# Editing an antibody against isopentenyl-diphosphate delta-isomerase

The surface this antibody Fv covered on isopentenyl-diphosphate delta-isomerase centred on a strand with exposed lysine and arginine side chains. Around it lay a partly hydrophobic helix, a lysine-bearing helix end and an acidic loop. Every structure and binding outcome here came from computation, with no experimental measurements.

Target sequence: MEKVILVDERDNIVGTMEKLEAHKKGLLHRAFSILLFNSKGELLLQKRAASKYHSAGLWTNACCSHPLPEESMEHATRRKLLQEMGIDLQPEYAYKFIYKARLDNDLTEHELDHVFTAVFDGTPVINTDEVEAWKYIDIASLKQDIADNPDHYTFWFKLILDHPELALLPV

Starting antibody: VH: QVQLVQSGAEVKKPGASVKVSCKASGYTYINYWTNWVRQAPGQGLEWMGEILFDSGAAYYDEKFQGRVTMTRDTSISTAYMELSRLRSDDTAVYYCAREKNSKGKHENYWGQGTTVTVSS VL: DIQMTQSPSFLSASVGDRVTITCRASQSVLGFLAWYQQKPEKAPKRLIYKATSLDSGVPSRFSGSGSGTEFTLTISSLQPEDFATYYCQQLIYLRDTFGQGTKLEIK

Co-folded model of the target and the binder:
């Protein structure tokens, strides 16, 4: 069973827990989100596979997941990006923030989310066990589509896009 | 029907500690978050922190870090909030609150409040 | 730190009036916002969750709207029992931050 790293509000490790149990209890744990831009400034999105236990079939950033116990964020981000999107690169840390979303399905997303970025101009090779589809989209079109179809996107992706720290990132 | 019953009013001197209790009745399930919120006289609501009743994991607002401790006793369905090194500006009504979020139903329960007065 | 700012801080109105209270977040909270009513010497009572959803047993004259950074609580026809203080609360970031409150009094 996959375990996640439990943390306090200051990102100090306080234990480990099985991933589904952490989400059922709403305990704060480490997570990461990877934003990939091409050289034209378009964002690479993934559509979550229908088999995911929450937010299945929704569009989101290039990759989001959790480090394993004793795994560095650098190792975890590279590992999952390769596993899900077939992209082998080291994303760069940008910022982190905490959210707690109390969902209707008896799950809570309580995460200390570490946002990473990188430039990628290629074509992903998706792992269809995890990812149903991919696309590049410019930011203006993305924001318009979120406005028109908000239920097509994960809530954490919308938080990341609206976060003030995103606007401070180098272009 | 869920009820949250809090301990009675307290009068304390500066530098002392206070421990407020919040007993739940009407169900036995323990996988809920209990929030603590205070309200100084004539002021608004101020979130202090939360505790998961099952595990005892607690998260505090930075303002209270180092002075607040939240605990629980699962055998008597009771959550506790302890505030140490009291100051006159800790005079407030202290509330416990719980959220239940299942199957498209959202419930929010509050205790009756516990008045804590800090005066020399 | 996210700040929740309500306006107005004080509102005087008559029975039967339509009133609106606004809540602004310093950064997006999407739809993770609640509205509370508090009468003197009573615990708060939640009226609205997820910005627009009415709690069980809350009269239909109450409604919530908005998303992102701007939210509104509306009372369509004010009743005598609606004179109270109203608070918004964001529920997506670590600290479940309240607005400073809006006191609604009878004119």
């Amino acid at each position: 069973m996959e375990k996640v790293i439990l943390v306090d509000e200051r990102d100090n490790i306080v234990g480990t827990m099985e991933k589904l149990e952490a989400h059922k209890k709403g305990l704060l744990h480490r997570a990461f989100s990877i934003l990939l831009f091409n050289s034209k400034g378009e964002l690479l999105l993934q559509k979550r596979a229908a088999s995911k236990y929450h937010s299945a079939g929704l569009w989101t950033n290039a990759c989001c997941s959790h480090p394993l116990p004793e795994e560095s964020m650098e190792h975890a981000t590279r590992r999952k990006l390769l596993q899900e999107m077939g992209i082998d690169l080291q994303p760069e840390y940008a910022y982190k923030f905490i959210y707690k979303a109390r969902l209707d399905n008896d799950l809570t997303e309580h995460e200390l989310d570490h946002v990473f970025t990188a430039v990628f101009d290629g074509t992903p090779v998706i792992n269809t066990d995890e990812v149903e589809a991919w696309k590049y989209i410019d930011i203006a079109s993305l924001k318009q589509d979120i406005a028109d179809n908000p239920d097509h996107y994960t809530f954490w992706f919308k938080l990341i896009l609206d976060h003030p720290e995103l606007a401070l990132l180098p272009v | 029907q869920v009820q949250l019953v809090q301990s009675g009013a307290e009068v304390k001197k500066p530098g002392a500690s206070v421990k407020v209790s919040c007993k739940a009745s009407g169900y036995t399930y323990i996988n809920y978050w209990t929030n603590w919120v205070r309200q100084a006289p004539g002021q608004g609501l101020e979130w202090m922190g939360e505790i998961l009743f099952d595990s005892g994991a607690a998260y505090y607002d930075e303002k209270f870090q180092g002075r607040v401790t939240m605990t629980r006793d699962t055998s008597i369905s009771t959550a506790y909030m302890e505030l140490s090194r009291l100051r006159s500006d800790d005079t407030a009504v202290y509330y416990c609150a719980r959220e239940k979020n299942s199957k498209g139903k959202h419930e929010n329960y509050w205790g009756q409040g516990t008045t804590v007065t800090v005066s020399s | 730190d996210i700040q929740m700012t309500q306006s107005p801080s004080f509102l005087s109105a008559s029975v039967g009036d339509r009133v609106t209270i606004t809540c602004r977040a310093s950064q997006s909270v999407l739809g993770f916002l609640a509205w509370y009513q508090q009468k003197p010497e009573k615990a708060p009572k939640r009226l609205i969750y997820k910005a627009t959803s009415l709690d069980s047993g809350v009269p239909s004259r109450f409604s919530g709207s908005g998303s992102g950074t701007e939210f509104t609580l509306t009372i369509s026809s004010l009743q005598p029992e609606d004179f109270a203080t109203y608070y918004c609360q964001q529920l997506i970031y670590l600290r479940d931050t309240f607005g400073q409150g809006t006191k609604l009094e009878i004119k």

H: and L: mark the antibody's heavy and light chains, and unprefixed residues belong to the target. Numbering runs sequentially along each chain. Each mutant was built on the running best, initially the starting antibody, and compared with it.

## Mutant 1: H:D54→S, L:L91→S, L:I92→V, L:D96→I

These edits severely compromised predicted affinity. H:D54 had formed a salt bridge with K25, and L:D96 with R102. In CDR-L3, the L:L91 backbone had hydrogen-bonded to R102, while L:I92 lay against Y99, A101 and L159. No reliable pose emerged, so lost charge pairing and reduced packing were both only suspects.

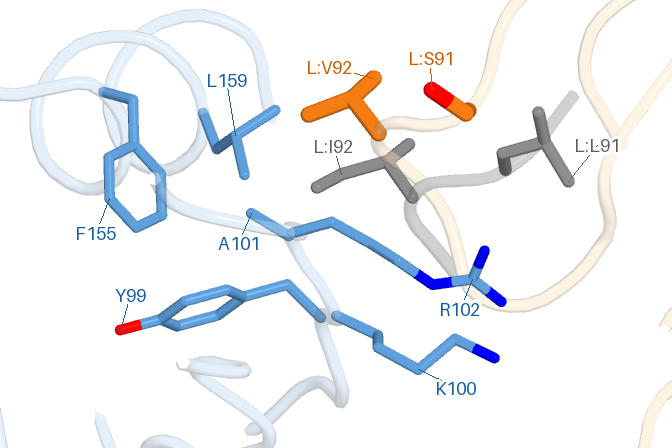
L:I92→V and L:L91→S near Y99, A101 and R102, with old side chains gray, new ones orange and target residues blue. Only one of the repeated predictions is pictured each time, with dashes for its possible hydrogen bonds; only those that persist from model to model count as bonds in the text.

## Mutant 2: H:Y59→D, L:Y93→W, L:D96→G

What this trio did, basically, was sharply reduce predicted binding. H:Y59 in CDR-H2 had rested on E9, L28 and H110, and L:Y93 on F97. The mutant could not be placed confidently. Aspartate near E9 may have been repelled, and glycine could not replace the salt bridge to R102.

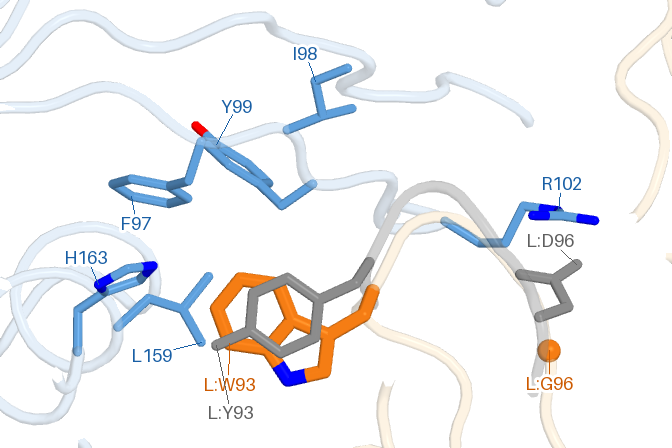
L:Y93→W and L:D96→G with F97, R102 and L159.

## Mutant 3: H:K103→H, L:S28→M, L:I92→W

For these edits, the model expected binding to fall steeply. H:K103 had only grazed D104 and D106, whereas L:S28 had hydrogen-bonded to D162. Methionine lacked that hydroxyl, and tryptophan may have overfilled the space around L:I92, though no dependable structure showed this.

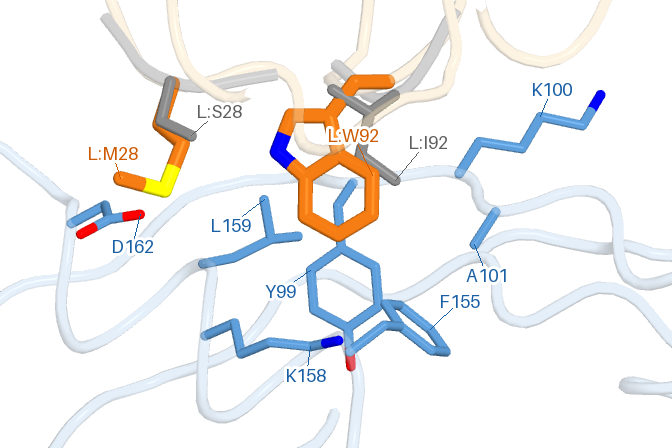
L:I92→W and L:S28→M with Y99, L159 and D162.

## Mutant 4: H:W33→N, H:N101→Q, L:L30→Y, L:K50→Y

This combination badly weakened predicted affinity and left the pose uncertain. H:W33 had covered G26 and L27 and bonded to the K25 backbone, L:L30 had sat against helix residues F155, K158 and L159, and L:K50 had paired with D104. Disturbing these plausibly mattered more than lengthening the loosely engaged H:N101.

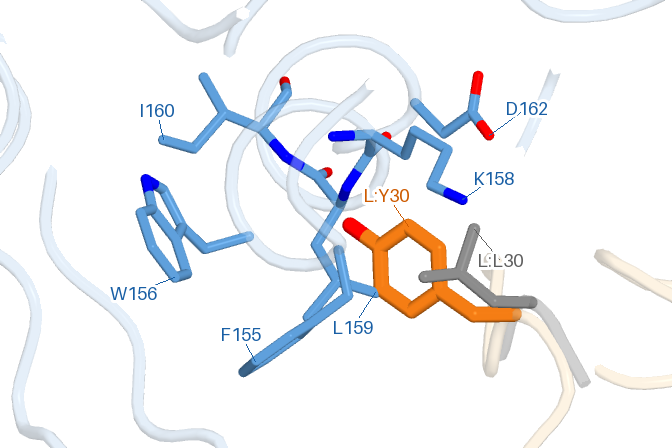
L:L30→Y beside F155, K158 and L159.

## Mutant 5: H:E99→Q, H:S102→K, L:L91→K

The effect was a large reduction in modelled binding. In CDR-H3, H:E99 had formed a salt bridge with R102, while H:S102 merely brushed D106. Neutralizing that acid and adding lysines probably made the region less welcoming to arginine, although the new contacts were unresolved.

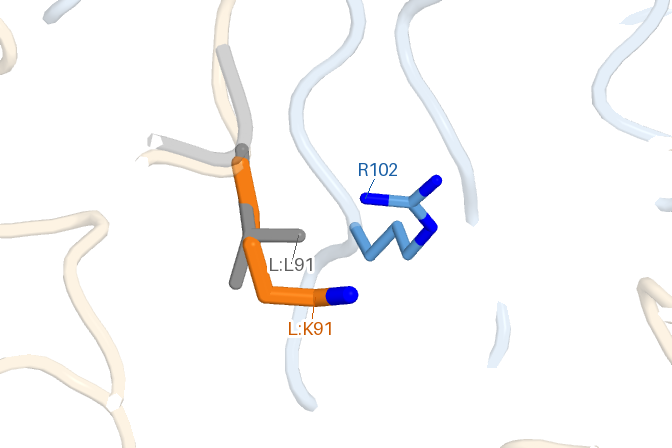
L:L91→K beside R102.

## Mutant 6: H:E50→W, H:S55→Y, H:N101→D, L:Y93→R

Here binding was expected to plunge. H:E50 had paired with both K100 and R102, which bulky, neutral tryptophan could not do, and L:Y93→R removed a ring from beside F97. The other positions had made marginal contact. Without a trustworthy pose, the damage could not be apportioned.

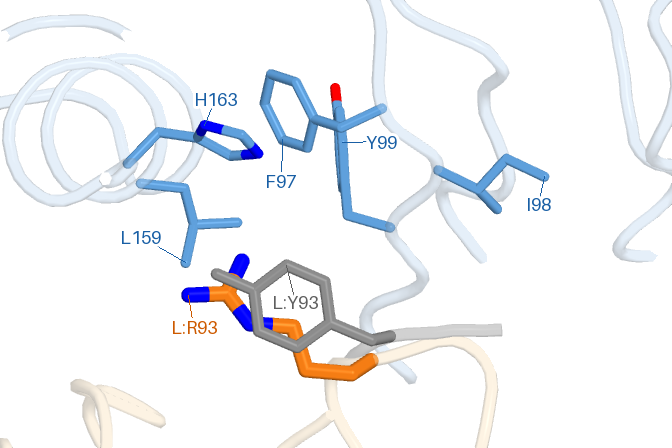
L:Y93→R near F97, Y99 and L159.

## Mutant 7: H:N31→R, H:L52→F, H:S102→N, L:I92→L

These substitutions greatly compromised computed affinity, and no convincing complex resulted. H:N31 had skirted K24 and K25, where arginine risked repulsion. H:L52 had leaned on K25 and L27. Its replacement and that of L:I92 stayed hydrophobic but changed shape, which may have spoiled the fit.

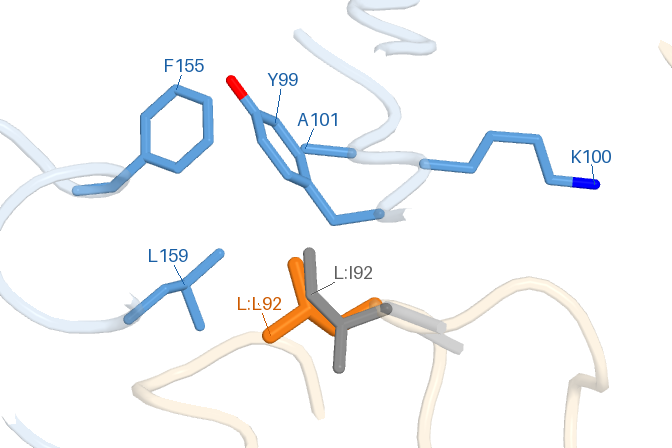
L:I92→L among Y99, A101 and L159.

## Mutant 8: H:D54→N, H:S55→D, L:Y93→I, L:D96→Y

What this set did was cut predicted binding drastically. It removed acids facing K25 and R102, along with the ring against F97. The new acid at H:55, formerly just within reach of L27, apparently did not compensate, but its placement was uncertain.

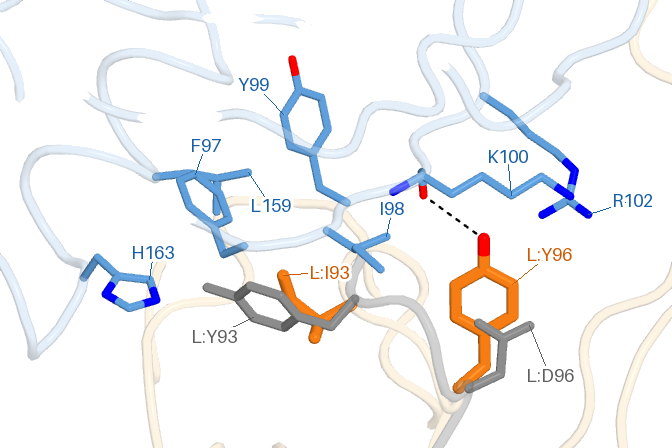
L:Y93→I and L:D96→Y with F97, K100 and R102.

## Mutant 9: H:L52→E, H:D54→Y, H:N101→D, H:K103→Q

For these heavy-chain edits, the model expected far weaker binding and found no secure pose. H:L52→E put charge at a packing position, and H:D54→Y removed the acid paired with K25. The CDR-H3 edits made that loop more negative near D104 and D106, possibly adding repulsion.

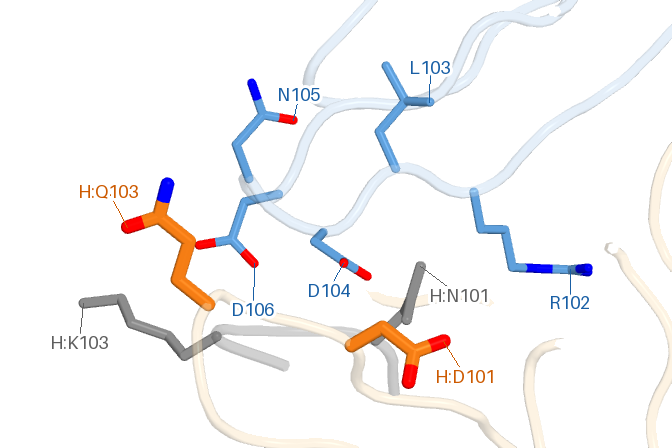
H:N101→D and H:K103→Q near R102, D104 and D106.

## Mutant 10: H:W33→Y, L:Y93→T, L:L94→F

This trio heavily compromised predicted affinity. It shrank the side chains lying on G26 and L27 (H:W33) and on F97 (L:Y93), and enlarged the one against E9 and I98 (L:L94). With charge unchanged, poorer shape matching seemed likely, though no firm pose supported that reading.

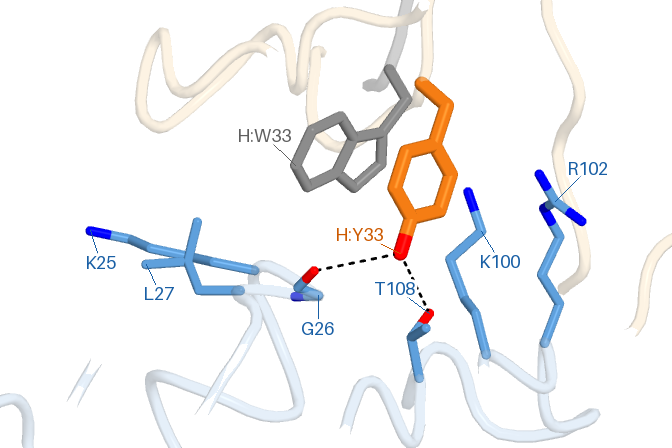
H:W33→Y near K25, G26 and L27.

## Mutant 11: H:N101→Y, L:L91→T, L:L94→Q

What these edits did, basically, was boost predicted binding. H:Y101 lay against R102, which the asparagine had hardly reached, and aromatic rings generally suit arginine's flat, charged end. L:Q94 kept the I98 contact and added a hydrogen bond to H110. L:T91 preserved the backbone bond to R102, and L:K50 gained one to that residue's backbone. No edit was isolated here, and all three entered the running best.

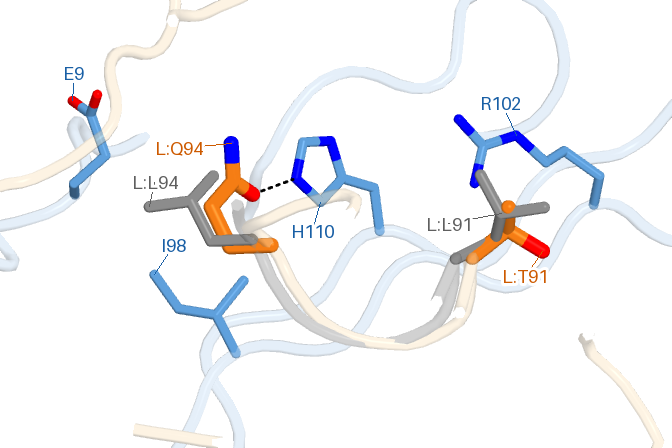
L:L94→Q and L:L91→T with E9, I98, R102 and H110.

## Mutant 12: H:S102→I, H:G104→I, L:F32→Y

For this set, the model expected binding to fall. L:Y32 met A101 just as phenylalanine had, and neither isoleucine held a lasting target contact. Between them, H:K103 lost the backbone hydrogen bond to D106 that it made in the running best, suggesting that its branched neighbours had reshaped CDR-H3.

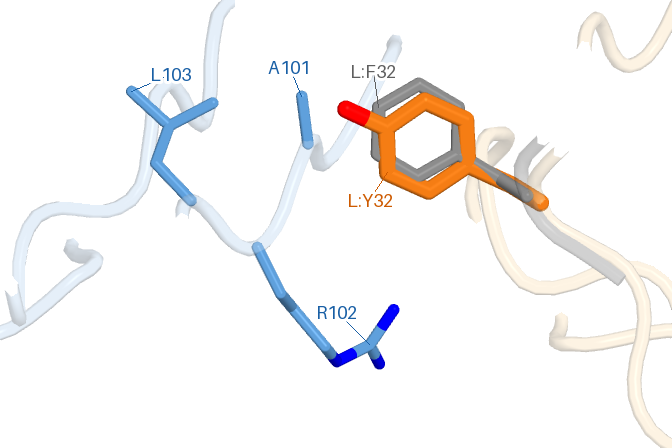
L:F32→Y beside A101, R102 and L103.

## Mutant 13: H:L52→F, H:Y59→K, L:F32→L

The combination severely lowered modelled affinity, leaving no reliable pose. H:Y59→K removed a tyrosine that had both packed against L28 and bonded to its backbone, a plausible cost. Altered packing against K25 (H:52) or A101 (L:32) could also have contributed.

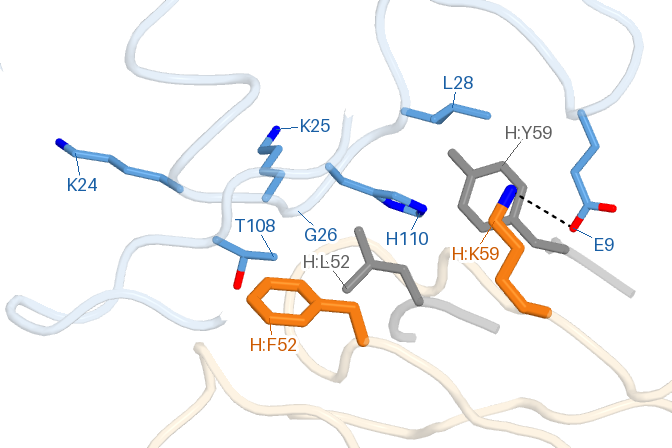
H:Y59→K and H:L52→F with K25, L28 and H110.

## Mutant 14: H:Y101→N, H:K103→N, L:T91→H

The net effect was to reduce predicted binding. Restoring H:N101 gave up the packing on R102, and H:N103 no longer bonded to D106. L:H91 lost the backbone bond to R102 and only grazed K100. This fitted a useful role for the tyrosine without proving it.

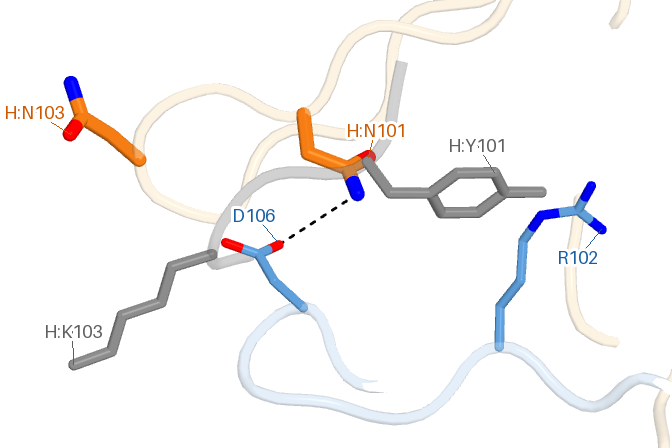
H:Y101→N and H:K103→N with R102 and D106.

## Mutant 15: H:Y29→S, H:K100→R, L:G31→D, L:R95→Y

For these four edits, the model expected binding to rise. None of the original residues had engaged the target consistently. Now H:R100 formed a salt bridge with D106, perhaps helped by arginine's reach, and L:Y95 hydrogen-bonded to E9. H:S29 and L:D31 found no lasting partner, so their roles went unexplained.

Elsewhere, H:W33 traded K25 and L27 for T108, H:L52 left L27, and H:S55 bonded to the K25 backbone. This mutant became the running best.

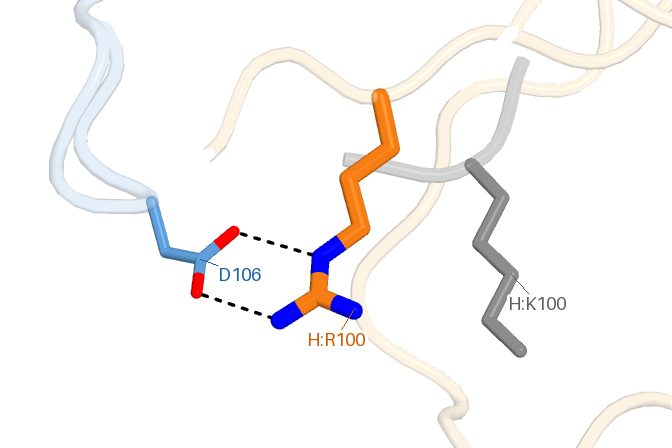
H:K100→R beside D106.

## Mutant 16: H:L52→N, H:A57→W, L:S28→H

These edits compromised predicted affinity. H:W57 extended alanine's L27 contact to L6 and V14, and salt bridges appeared from H:D54 to K25 and from L:D96 to K100. However, H:N52 scarcely reached K25, L:H28 lost the hydrogen bond to D162, H:W33 left T108, and H:S55 lost its bond to K25. The losses apparently outweighed the gains.

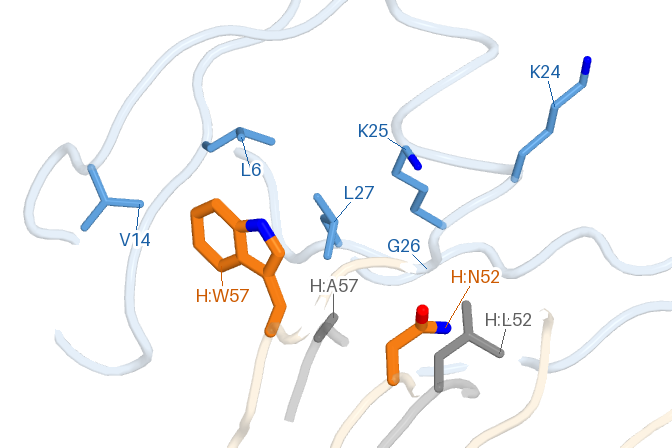
H:A57→W and H:L52→N with L6, V14, K25 and L27.

## The final design and what the target favored

Mutant 15 was the overall best, with far better predicted binding than the start. It carried H:Y29→S, H:K100→R, H:N101→Y, L:G31→D, L:L91→T, L:L94→Q and L:R95→Y.

Final antibody: VH: QVQLVQSGAEVKKPGASVKVSCKASGYTSINYWTNWVRQAPGQGLEWMGEILFDSGAAYYDEKFQGRVTMTRDTSISTAYMELSRLRSDDTAVYYCARERYSKGKHENYWGQGTTVTVSS VL: DIQMTQSPSFLSASVGDRVTITCRASQSVLDFLAWYQQKPEKAPKRLIYKATSLDSGVPSRFSGSGSGTEFTLTISSLQPEDFATYYCQQTIYQYDTFGQGTKLEIK

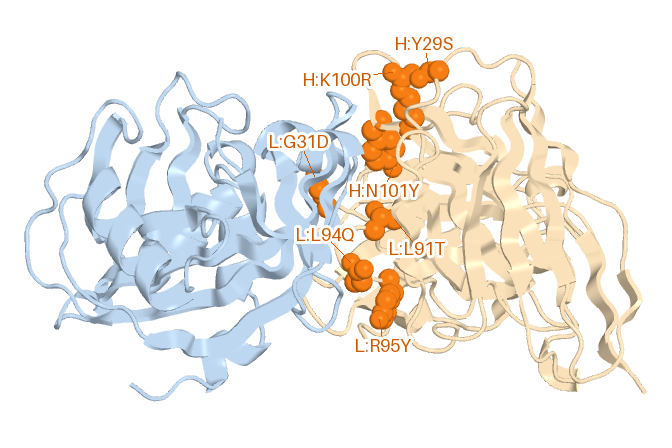
The final complex, with the target pale blue, the antibody pale orange and side chains that differ from the start as orange spheres.

Because edits always came in groups, preferences at single positions remained inferences. At the central strand, the predictions favored acids at H:50 and L:96 facing R102, with H:E50 also reaching K100. Tyrosine at H:101 covered R102, while the L:91 and L:92 backbones bonded to the strand.

Around that core, they favored aliphatic L:L30 and L:I92 against F155 and L159, and aromatic H:W33, H:Y59 and L:Y93 against T108, L28 and F97 respectively. The polar rim suited arginine at H:100 for D106, glutamine at L:94 for H110 and E9, and hydroxyls at L:95 and L:28 for E9 and D162.

The predictions disfavored combinations that stripped acids from around R102, reshaped the established hydrophobic contacts, crowded the CDR-H3 tip with branched residues, or gave up hydrogen bonds for extra bulk.